Client: My target is an NlpC/P60 domain-containing protein from Selenomonas: MEESVDCSSFVQDVYRSMGILLPRDADQQELAMNHSVSLEGLNTDARYQKAAEAPVGALFFKPGHVMLYLGKDAKGTPLAIHSASSYFTFSGNKSKKHYIRRVLVSDLSYQNGKAVRTIDGMTSIGSCF

My starting minibinder is: FKFYRLLESKDKSERGIYVVANFLFRALLKVRKRGDEDSEEDEEDLRKAFEVVIDTLKEKGKHKLAKKFKKLYDLSFNNPGFDTESFFKIIMQ

Predicted starting complex, target first:
Amino acid sequence: MEESVDCSSFVQDVYRSMGILLPRDADQQELAMNHSVSLEGLNTDARYQKAAEAPVGALFFKPGHVMLYLGKDAKGTPLAIHSASSYFTFSGNKSKKHYIRRVLVSDLSYQNGKAVRTIDGMTSIGSCF
Amino acid sequence: FKFYRLLESKDKSERGIYVVANFLFRALLKVRKRGDEDSEEDEEDLRKAFEVVIDTLKEKGKHKLAKKFKKLYDLSFNNPGFDTESFFKIIMQ
């Protein structure tokens, strides 16, 4: 499933170990951020620019999901880490679901079942600091 | 815990870096505890994640912190017995 539990409880645990109490649910975590930048209305390139400008340790939100920003790779691509259950690939009119259920580093290009890339489905970038 | 007191004493621009280090180490312990056929690939992804953080710190001119994270990286990945207590001792320095 693509529910928030895969990432949000891990984020909650990490922040709790650091003295910051976050809600269990990713959507509630998004509302609890001290600082937030909305991605609504931005095209893909602008979204990637905002992600790349984020401070290391920012939280990337999409409905029901949260990811942790790591910084940029050598090509300048923003990278995030999360625990995810699945993603989809598309070839012509066919789709294929790939079960993950593990930690992975993402360049935000993984697609959901409706062929929406992670970057295009994000709602905001938040910080607890 | 003493870890959150450390964060209160740090510049706000560095607090996220400590969050990431804690996240990556906890993720590494979780992957190792799983011990299945995907664990080696996941561990390699976590290695890359740590390297990204270290490279970012160097790029920003934060060389002391980059050196600390390099030490954490080496101990975490080269010493399977490296535990949470030892990790926190170094990060608290």

Consultant: All structures and binding changes discussed here come from computational prediction, not measurement.

Client: Would a variant with p.Val20Phe and p.Asp42Tyr be preferred over the starting binder?

Consultant: No, it is predicted to bind far worse, with no reliable placement on the target. Originally, Val20 in binder helix 2 rests against target Val56 and Leu68, while Asp42 in helix 3 forms a salt bridge with target Arg102. Crowding by phenylalanine or loss of that bridge could be responsible.

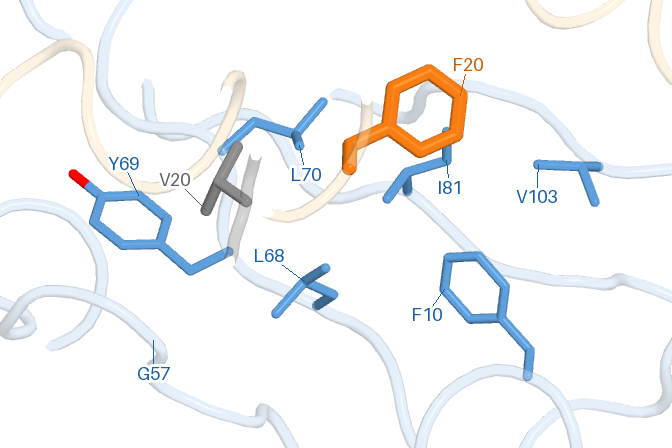
The p.Val20Phe site near target Leu68, Leu70 and Ile81, with the old side chain gray, the new one orange and target residues blue. Here and below, any dashes link polar atoms that lie close in one sampled model; the text counts only contacts that most of the models share.

Client: Is a variant with p.Leu7Ala, p.Tyr18Lys and p.Ala27Glu worth synthesizing for tighter binding?

Consultant: No, predicted binding is much weaker. Shortening Leu7 in helix 1 removes its contact with target Met18, although Lys18 touches that methionine more than tyrosine does. Glu27 keeps alanine's partners, target Phe10 and Val103, but puts a charge against these nonpolar groups, which may be costly.

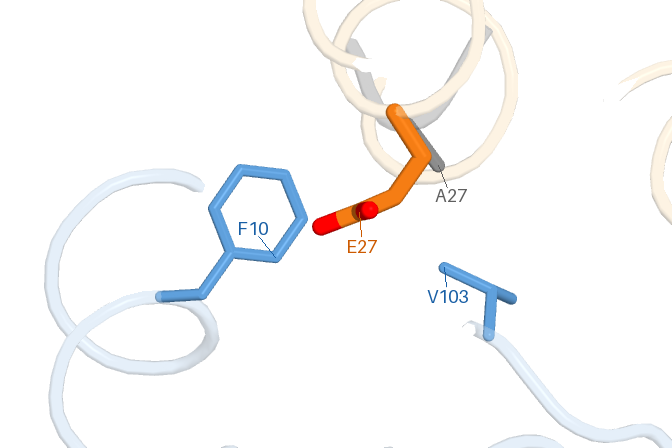
The p.Ala27Glu site with target Phe10 and Val103.

Client: Can p.Asp45Ala with p.Lys48Leu be regarded as beneficial?

Consultant: Yes, predicted binding improves, making this the parent sequence, on which further mutations build. In helix 3, Asp45 only grazes target Leu104 and Val105, and Lys48 has no consistent partner. Now Ala45 meets target Val103 and Leu48 meets Val105. Nonpolar side chains probably suit this hydrophobic strand better than charges.

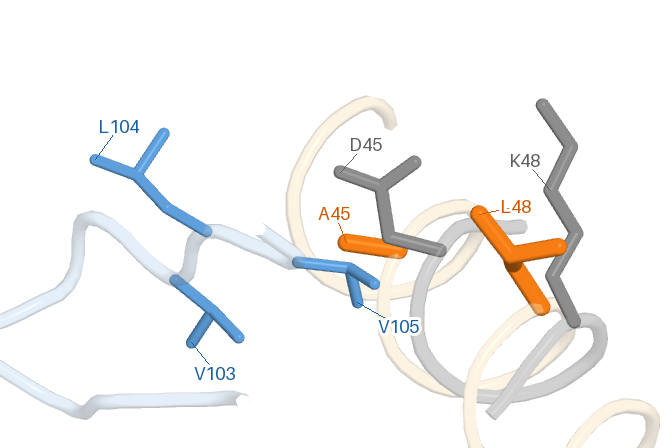
The p.Asp45Ala and p.Lys48Leu sites beside target Val103, Leu104 and Val105.

Client: Would adding p.Asp42Tyr and p.Val53Ile give a preferred variant?

Consultant: Yes, it is modelled to bind better and becomes the parent sequence. Tyr42 gives up aspartate's contact with target Arg102 and hydrogen bond to the Val103 backbone, but still lies against Val103. Ile53 brushes target Val56 and Leu70, whereas valine sits firmly on Leu70. These contacts don't explain the gain, but tolerance of Tyr42 points to Phe20 as the earlier problem.

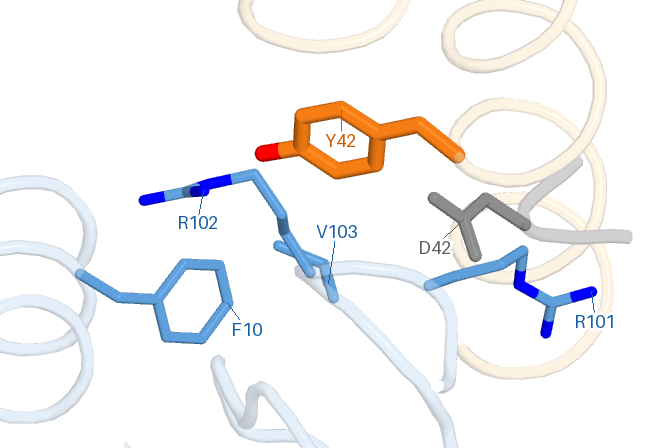
The p.Asp42Tyr site near target Phe10, Arg102 and Val103.

Client: Is the combination of p.Phe23Ile, p.Glu41Gln and p.Glu59Arg worth making?

Consultant: No, it is predicted to bind more weakly. Phe23 in helix 2 covers target Phe10, Asp13 and Val14; isoleucine exchanges Asp13 for Leu68. Arg59 replaces a salt bridge to target Lys72 with a backbone hydrogen bond. Gln41 gains contact with target Arg102 and a hydrogen bond to the Val103 backbone, apparently too little to offset losing the ring or the bridge.

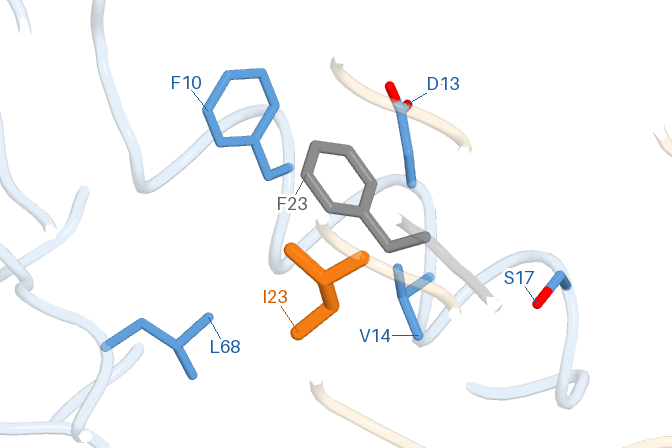
The p.Phe23Ile site with target Phe10, Asp13, Val14 and Leu68.

Client: Do p.Phe3His, p.Tyr18His and p.Ala45Thr together benefit engagement?

Consultant: No, they are predicted to be detrimental. His3 keeps phenylalanine's contact with target Met18, while His18 loses tyrosine's faint one. Thr45 fits closer than alanine against target Val103 and Leu104, adding a hydrogen bond to the Val103 backbone. The contacts offer no clear cause, though greater polarity on hydrophobic surfaces may hurt.

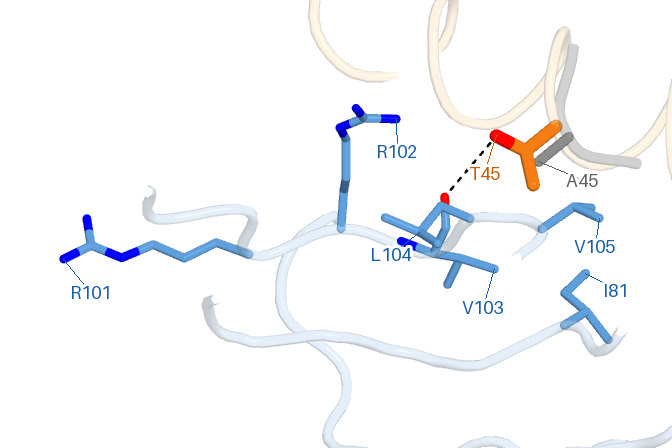
The p.Ala45Thr site near target Ile81, Val103, Leu104 and Val105.

Client: Would a variant carrying p.Asn22Phe and p.Phe23Gln beat the parent sequence?

Consultant: No, the parent sequence is expected to bind far better. Binder Asn22 hydrogen-bonds to the side chain and backbone of target Ser17, which phenylalanine can only lean against. Gln23 hydrogen-bonds to the target Val14 backbone but leaves Phe10 and Asp13. Both mutations plausibly put the wrong chemistry against this target helix.

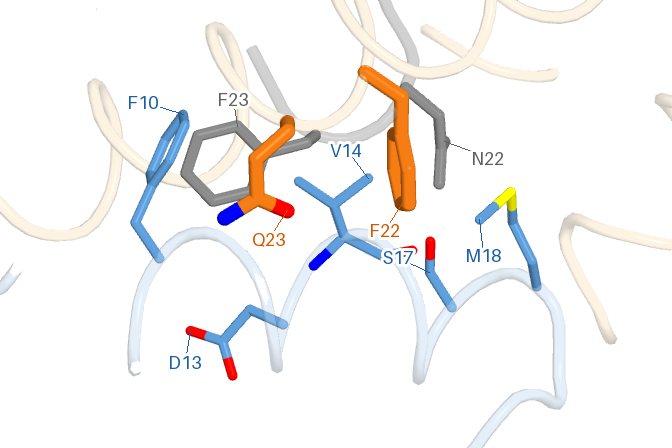
The p.Asn22Phe and p.Phe23Gln sites facing target Phe10, Val14 and Ser17.

Client: Should I synthesize a variant with p.Leu6Ile, p.Phe23Val and p.Ile53Val?

Consultant: No, computed binding drops sharply. Ile6 loses a light touch on target Met18, and Val53 settles back onto target Leu70. Val23, like isoleucine, reaches target Phe10, Val14 and Leu68 but not Asp13, and binder Asn22 loses its hydrogen bond to the target Ser17 backbone. I suspect position 23 needs a broad ring.

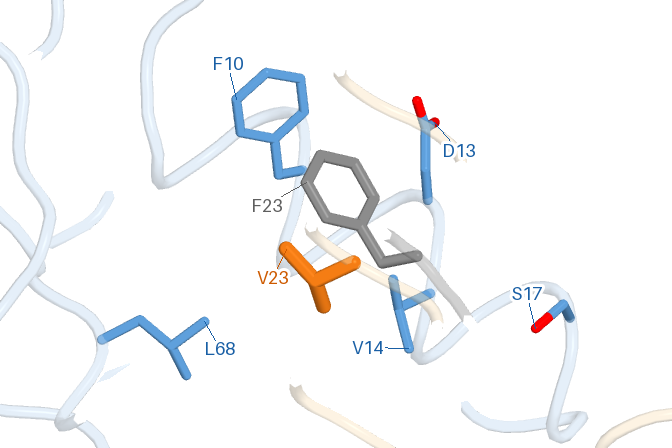
The p.Phe23Val site with target Phe10, Asp13, Val14 and Leu68.

Client: Can p.Ile17Ala, p.Ala27Arg and p.Ser39Asp be considered beneficial?

Consultant: Yes, the variant is predicted to bind better and becomes the parent sequence. Ala17 preserves isoleucine's contact with target Val56, and position 39 has no steady partner either way. Ala27, by now without a consistent contact, becomes an arginine that forms a salt bridge with target Asp13. That is the likeliest contributor, and the nearby acid may also explain the result with Glu27.

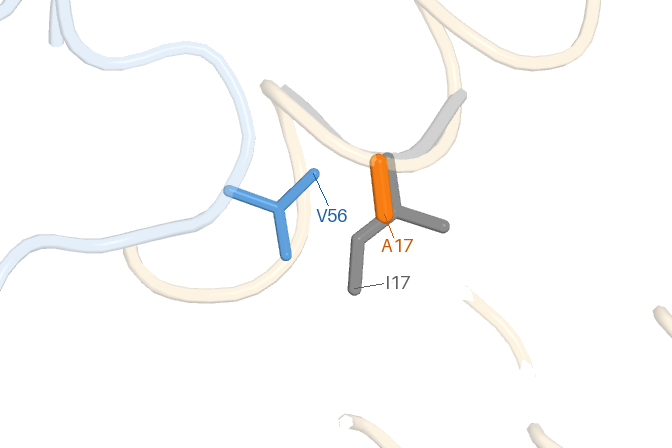
The p.Ile17Ala site beside target Val56.

Client: Would p.Tyr18Trp with p.Leu24Val be preferred over the new parent sequence?

Consultant: No, predictions strongly favor the parent sequence. Tryptophan, like tyrosine, only skims target Met18, and Val24 loses leucine's slight contact with target Ile81. Binder Ala17 and Thr56 also lose, respectively, a contact with target Val56 and a hydrogen bond to the Lys72 backbone. The small local changes don't explain so large a drop.

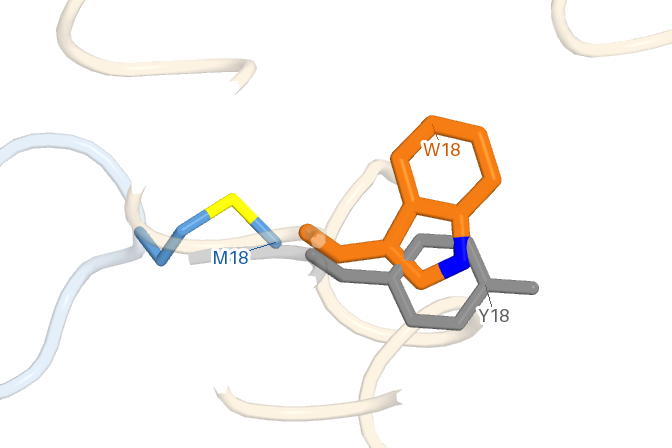
The p.Tyr18Trp site beside target Met18.

Client: Is a variant with p.Asn22Leu, p.Phe23Leu and p.Asp55Trp worth ordering?

Consultant: No, it is expected to bind much worse. Leu22 cannot make asparagine's hydrogen bonds to target Ser17, and Leu23 keeps target Phe10 and Val14 but loses Asp13. Where Asp55 grazes target Lys72, tryptophan engages Asp73 and Ala74. Gains on that loop apparently cannot repay the losses along helix 2.

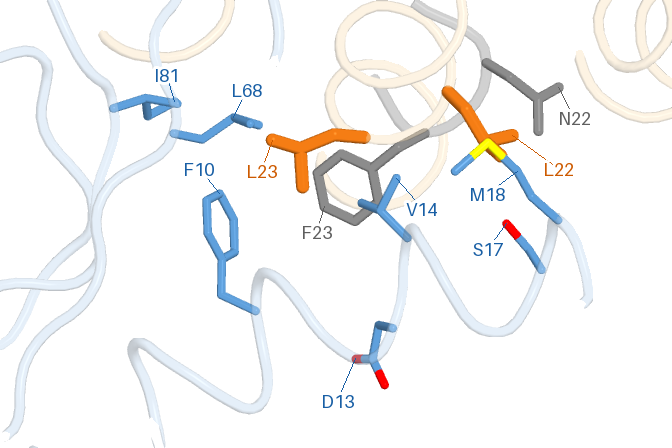
The p.Asn22Leu and p.Phe23Leu sites facing target Phe10, Val14 and Ser17.

Client: Are p.Asn22Tyr, p.Val52Ile and p.Thr56Asn beneficial together?

Consultant: No, they are strongly detrimental in the prediction, and the binder shifts position. Tyr22 touches target Ser17 without hydrogen bonding. Ile52 retains target Leu70 and Leu79 but loses Gly71. Asn56 keeps threonine's hydrogen bond to the target Lys72 backbone but leaves Val56. Losing the Ser17 bonds is a recurring suspect, though never tested alone.

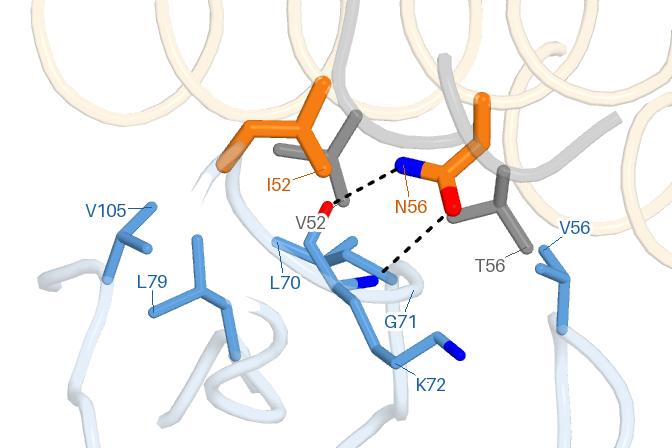
The p.Val52Ile and p.Thr56Asn sites near target Val56, Leu70, Gly71 and Lys72.

Client: Would you prefer a variant with p.Val20Asn and p.Asp38Asn?

Consultant: No, predicted binding is far poorer, with no trustworthy arrangement of the complex. In the parent sequence, Val20 sits on target Leu68, while the loop residue Asp38 has no stable partner. Burying a polar amide in valine's hydrophobic site is the more plausible cause.

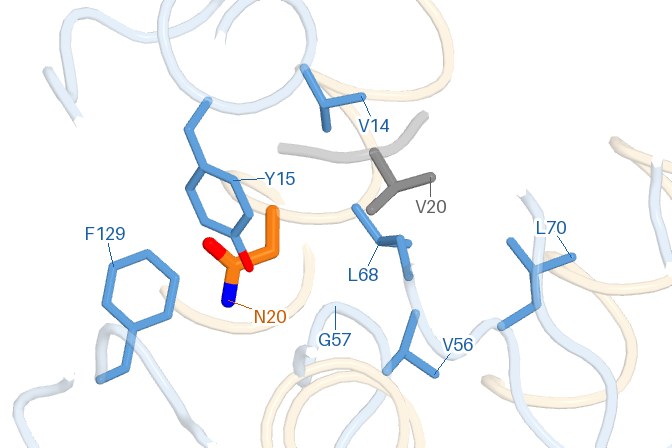
The p.Val20Asn variant laid onto the parent sequence's pose, near target Val14, Val56 and Leu68.

Client: Is it worth making one with p.Val20Gln, p.Ile53Val and p.Thr56Glu?

Consultant: No, it is modelled to bind far worse, and its placement is again uncertain. The mutations alter Val20 on target Leu68, Ile53 on target Val56 and Leu70, and Thr56 on target Val56, Gly71 and Lys72. Phenylalanine, asparagine and glutamine at position 20 all accompany this result, suggesting a need for something small and nonpolar.

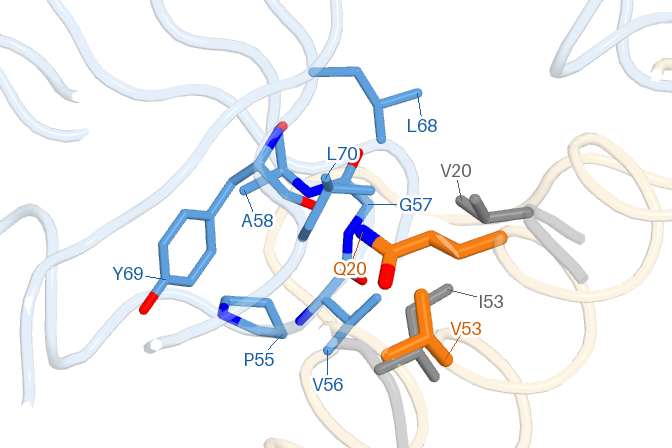
The p.Val20Gln and p.Ile53Val sites laid onto the parent sequence's pose, near target Val56, Leu68 and Leu70.

Client: Does p.Tyr42Glu with p.Ala49Tyr help engagement?

Consultant: No, modelled binding weakens. Glu42 leaves target Val103 and only brushes Arg101 and Arg102. Tyr49 extends alanine's contact with target Leu70 to Val103 and Val105, but the binder shifts, breaking the Arg27 bridge to target Asp13 and the Leu48 contact with target Val105. The bulky ring may wedge helix 3 out of place.

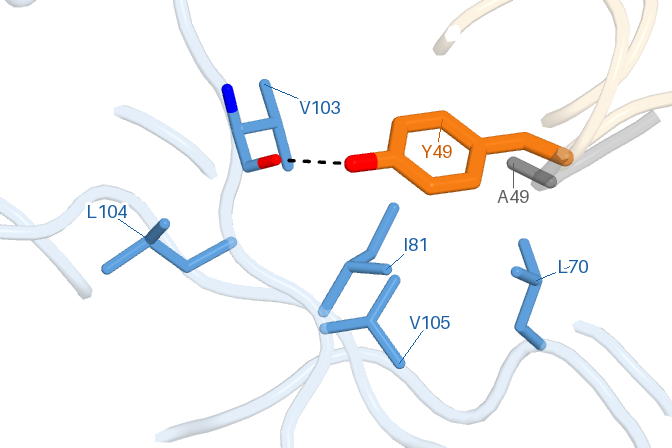
The p.Ala49Tyr site among target Leu70, Ile81, Val103 and Val105.

Client: Would p.Glu41Tyr with p.Lys60Ser be preferred?

Consultant: No, predicted binding is about equal, so the parent sequence stays. Tyr41 lies against target Arg102 instead of forming a salt bridge, and Ser60 drops a faint contact with target Ala54 and Pro55. Binder Glu59 loses its bridge to target Lys72, while binder Lys12 gains hydrogen bonds to target His35 and Phe129. These exchanges may cancel out.

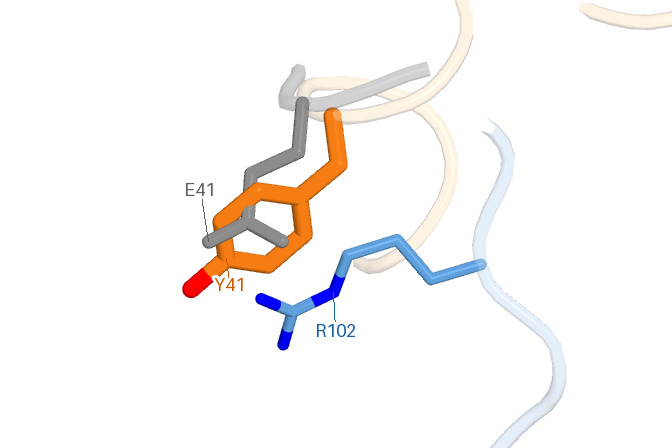
The p.Glu41Tyr site beside target Arg102.

Client: Is p.Val19Ile with p.Val52Ala worth synthesizing?

Consultant: No, expected binding is much weaker. Binder Val19 nestles among target Val14, Tyr15, Met18 and Phe129, its backbone hydrogen-bonding to Ser17; isoleucine keeps only Met18 and Phe129. Ala52 retains target Leu70 but loses Gly71 and Leu79. One side chain seems too large and the other too small.

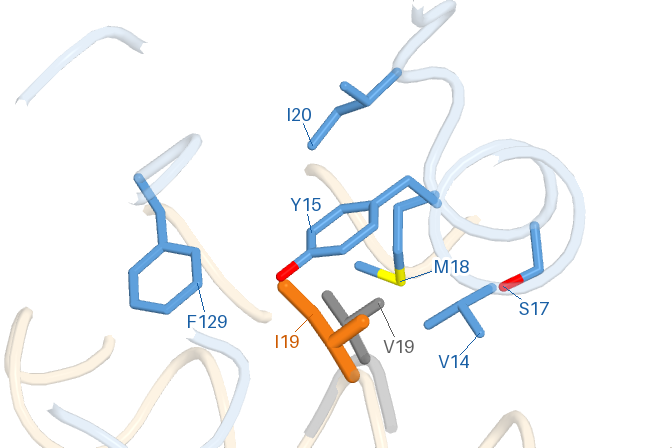
The p.Val19Ile site among target Val14, Tyr15, Met18 and Phe129.

Client: Which design comes out best overall?

Consultant: The one combining p.Ile17Ala, p.Ala27Arg, p.Ser39Asp, p.Asp42Tyr, p.Asp45Ala, p.Lys48Leu and p.Val53Ile. It has a confidently modelled interface and is predicted to bind far better than the start: FKFYRLLESKDKSERGAYVVANFLFRRLLKVRKRGDEDDEEYEEALRLAFEVIIDTLKEKGKHKLAKKFKKLYDLSFNNPGFDTESFFKIIMQ

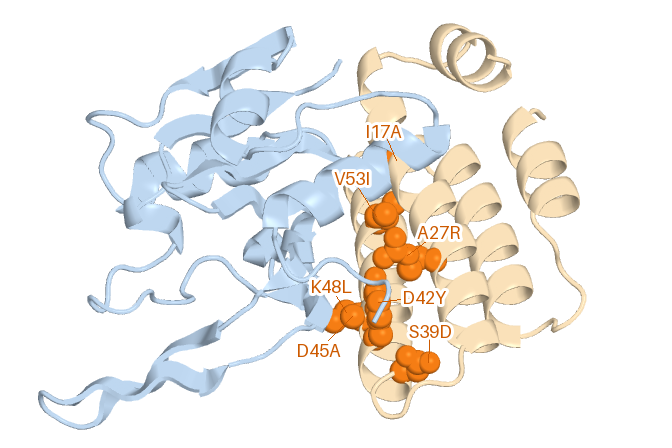
The whole complex, with the target pale blue, the binder pale orange and side chains differing from the start as orange spheres.

Client: What does this target want from a binder?

Consultant: The predictions favor a closely fitted hydrophobic core with polar partners around it, though paired and triple mutations leave individual roles inferred. On binder helix 2, they favor compact valines at 19 and 20, Asn22 for hydrogen bonding to target Ser17, Phe23 over target Phe10 and Val14, and Arg27 opposite target Asp13. Helix 1 covers target Met18 with Phe3, Leu6 and Leu7.

On helix 3, they favor uncharged Tyr42, Ala45 and Leu48 along target Val103 to Val105, small Ala49 with Val52 and Ile53 on target Leu70, and Thr56 against the target Lys72 backbone. Outer salt bridges from binder Glu41 and Glu59 look more negotiable. They disfavor bulky or polar residues at 20, replacing Asn22 or Phe23, resizing Val19 or Val52, and large additions that gain local contacts while displacing the binder.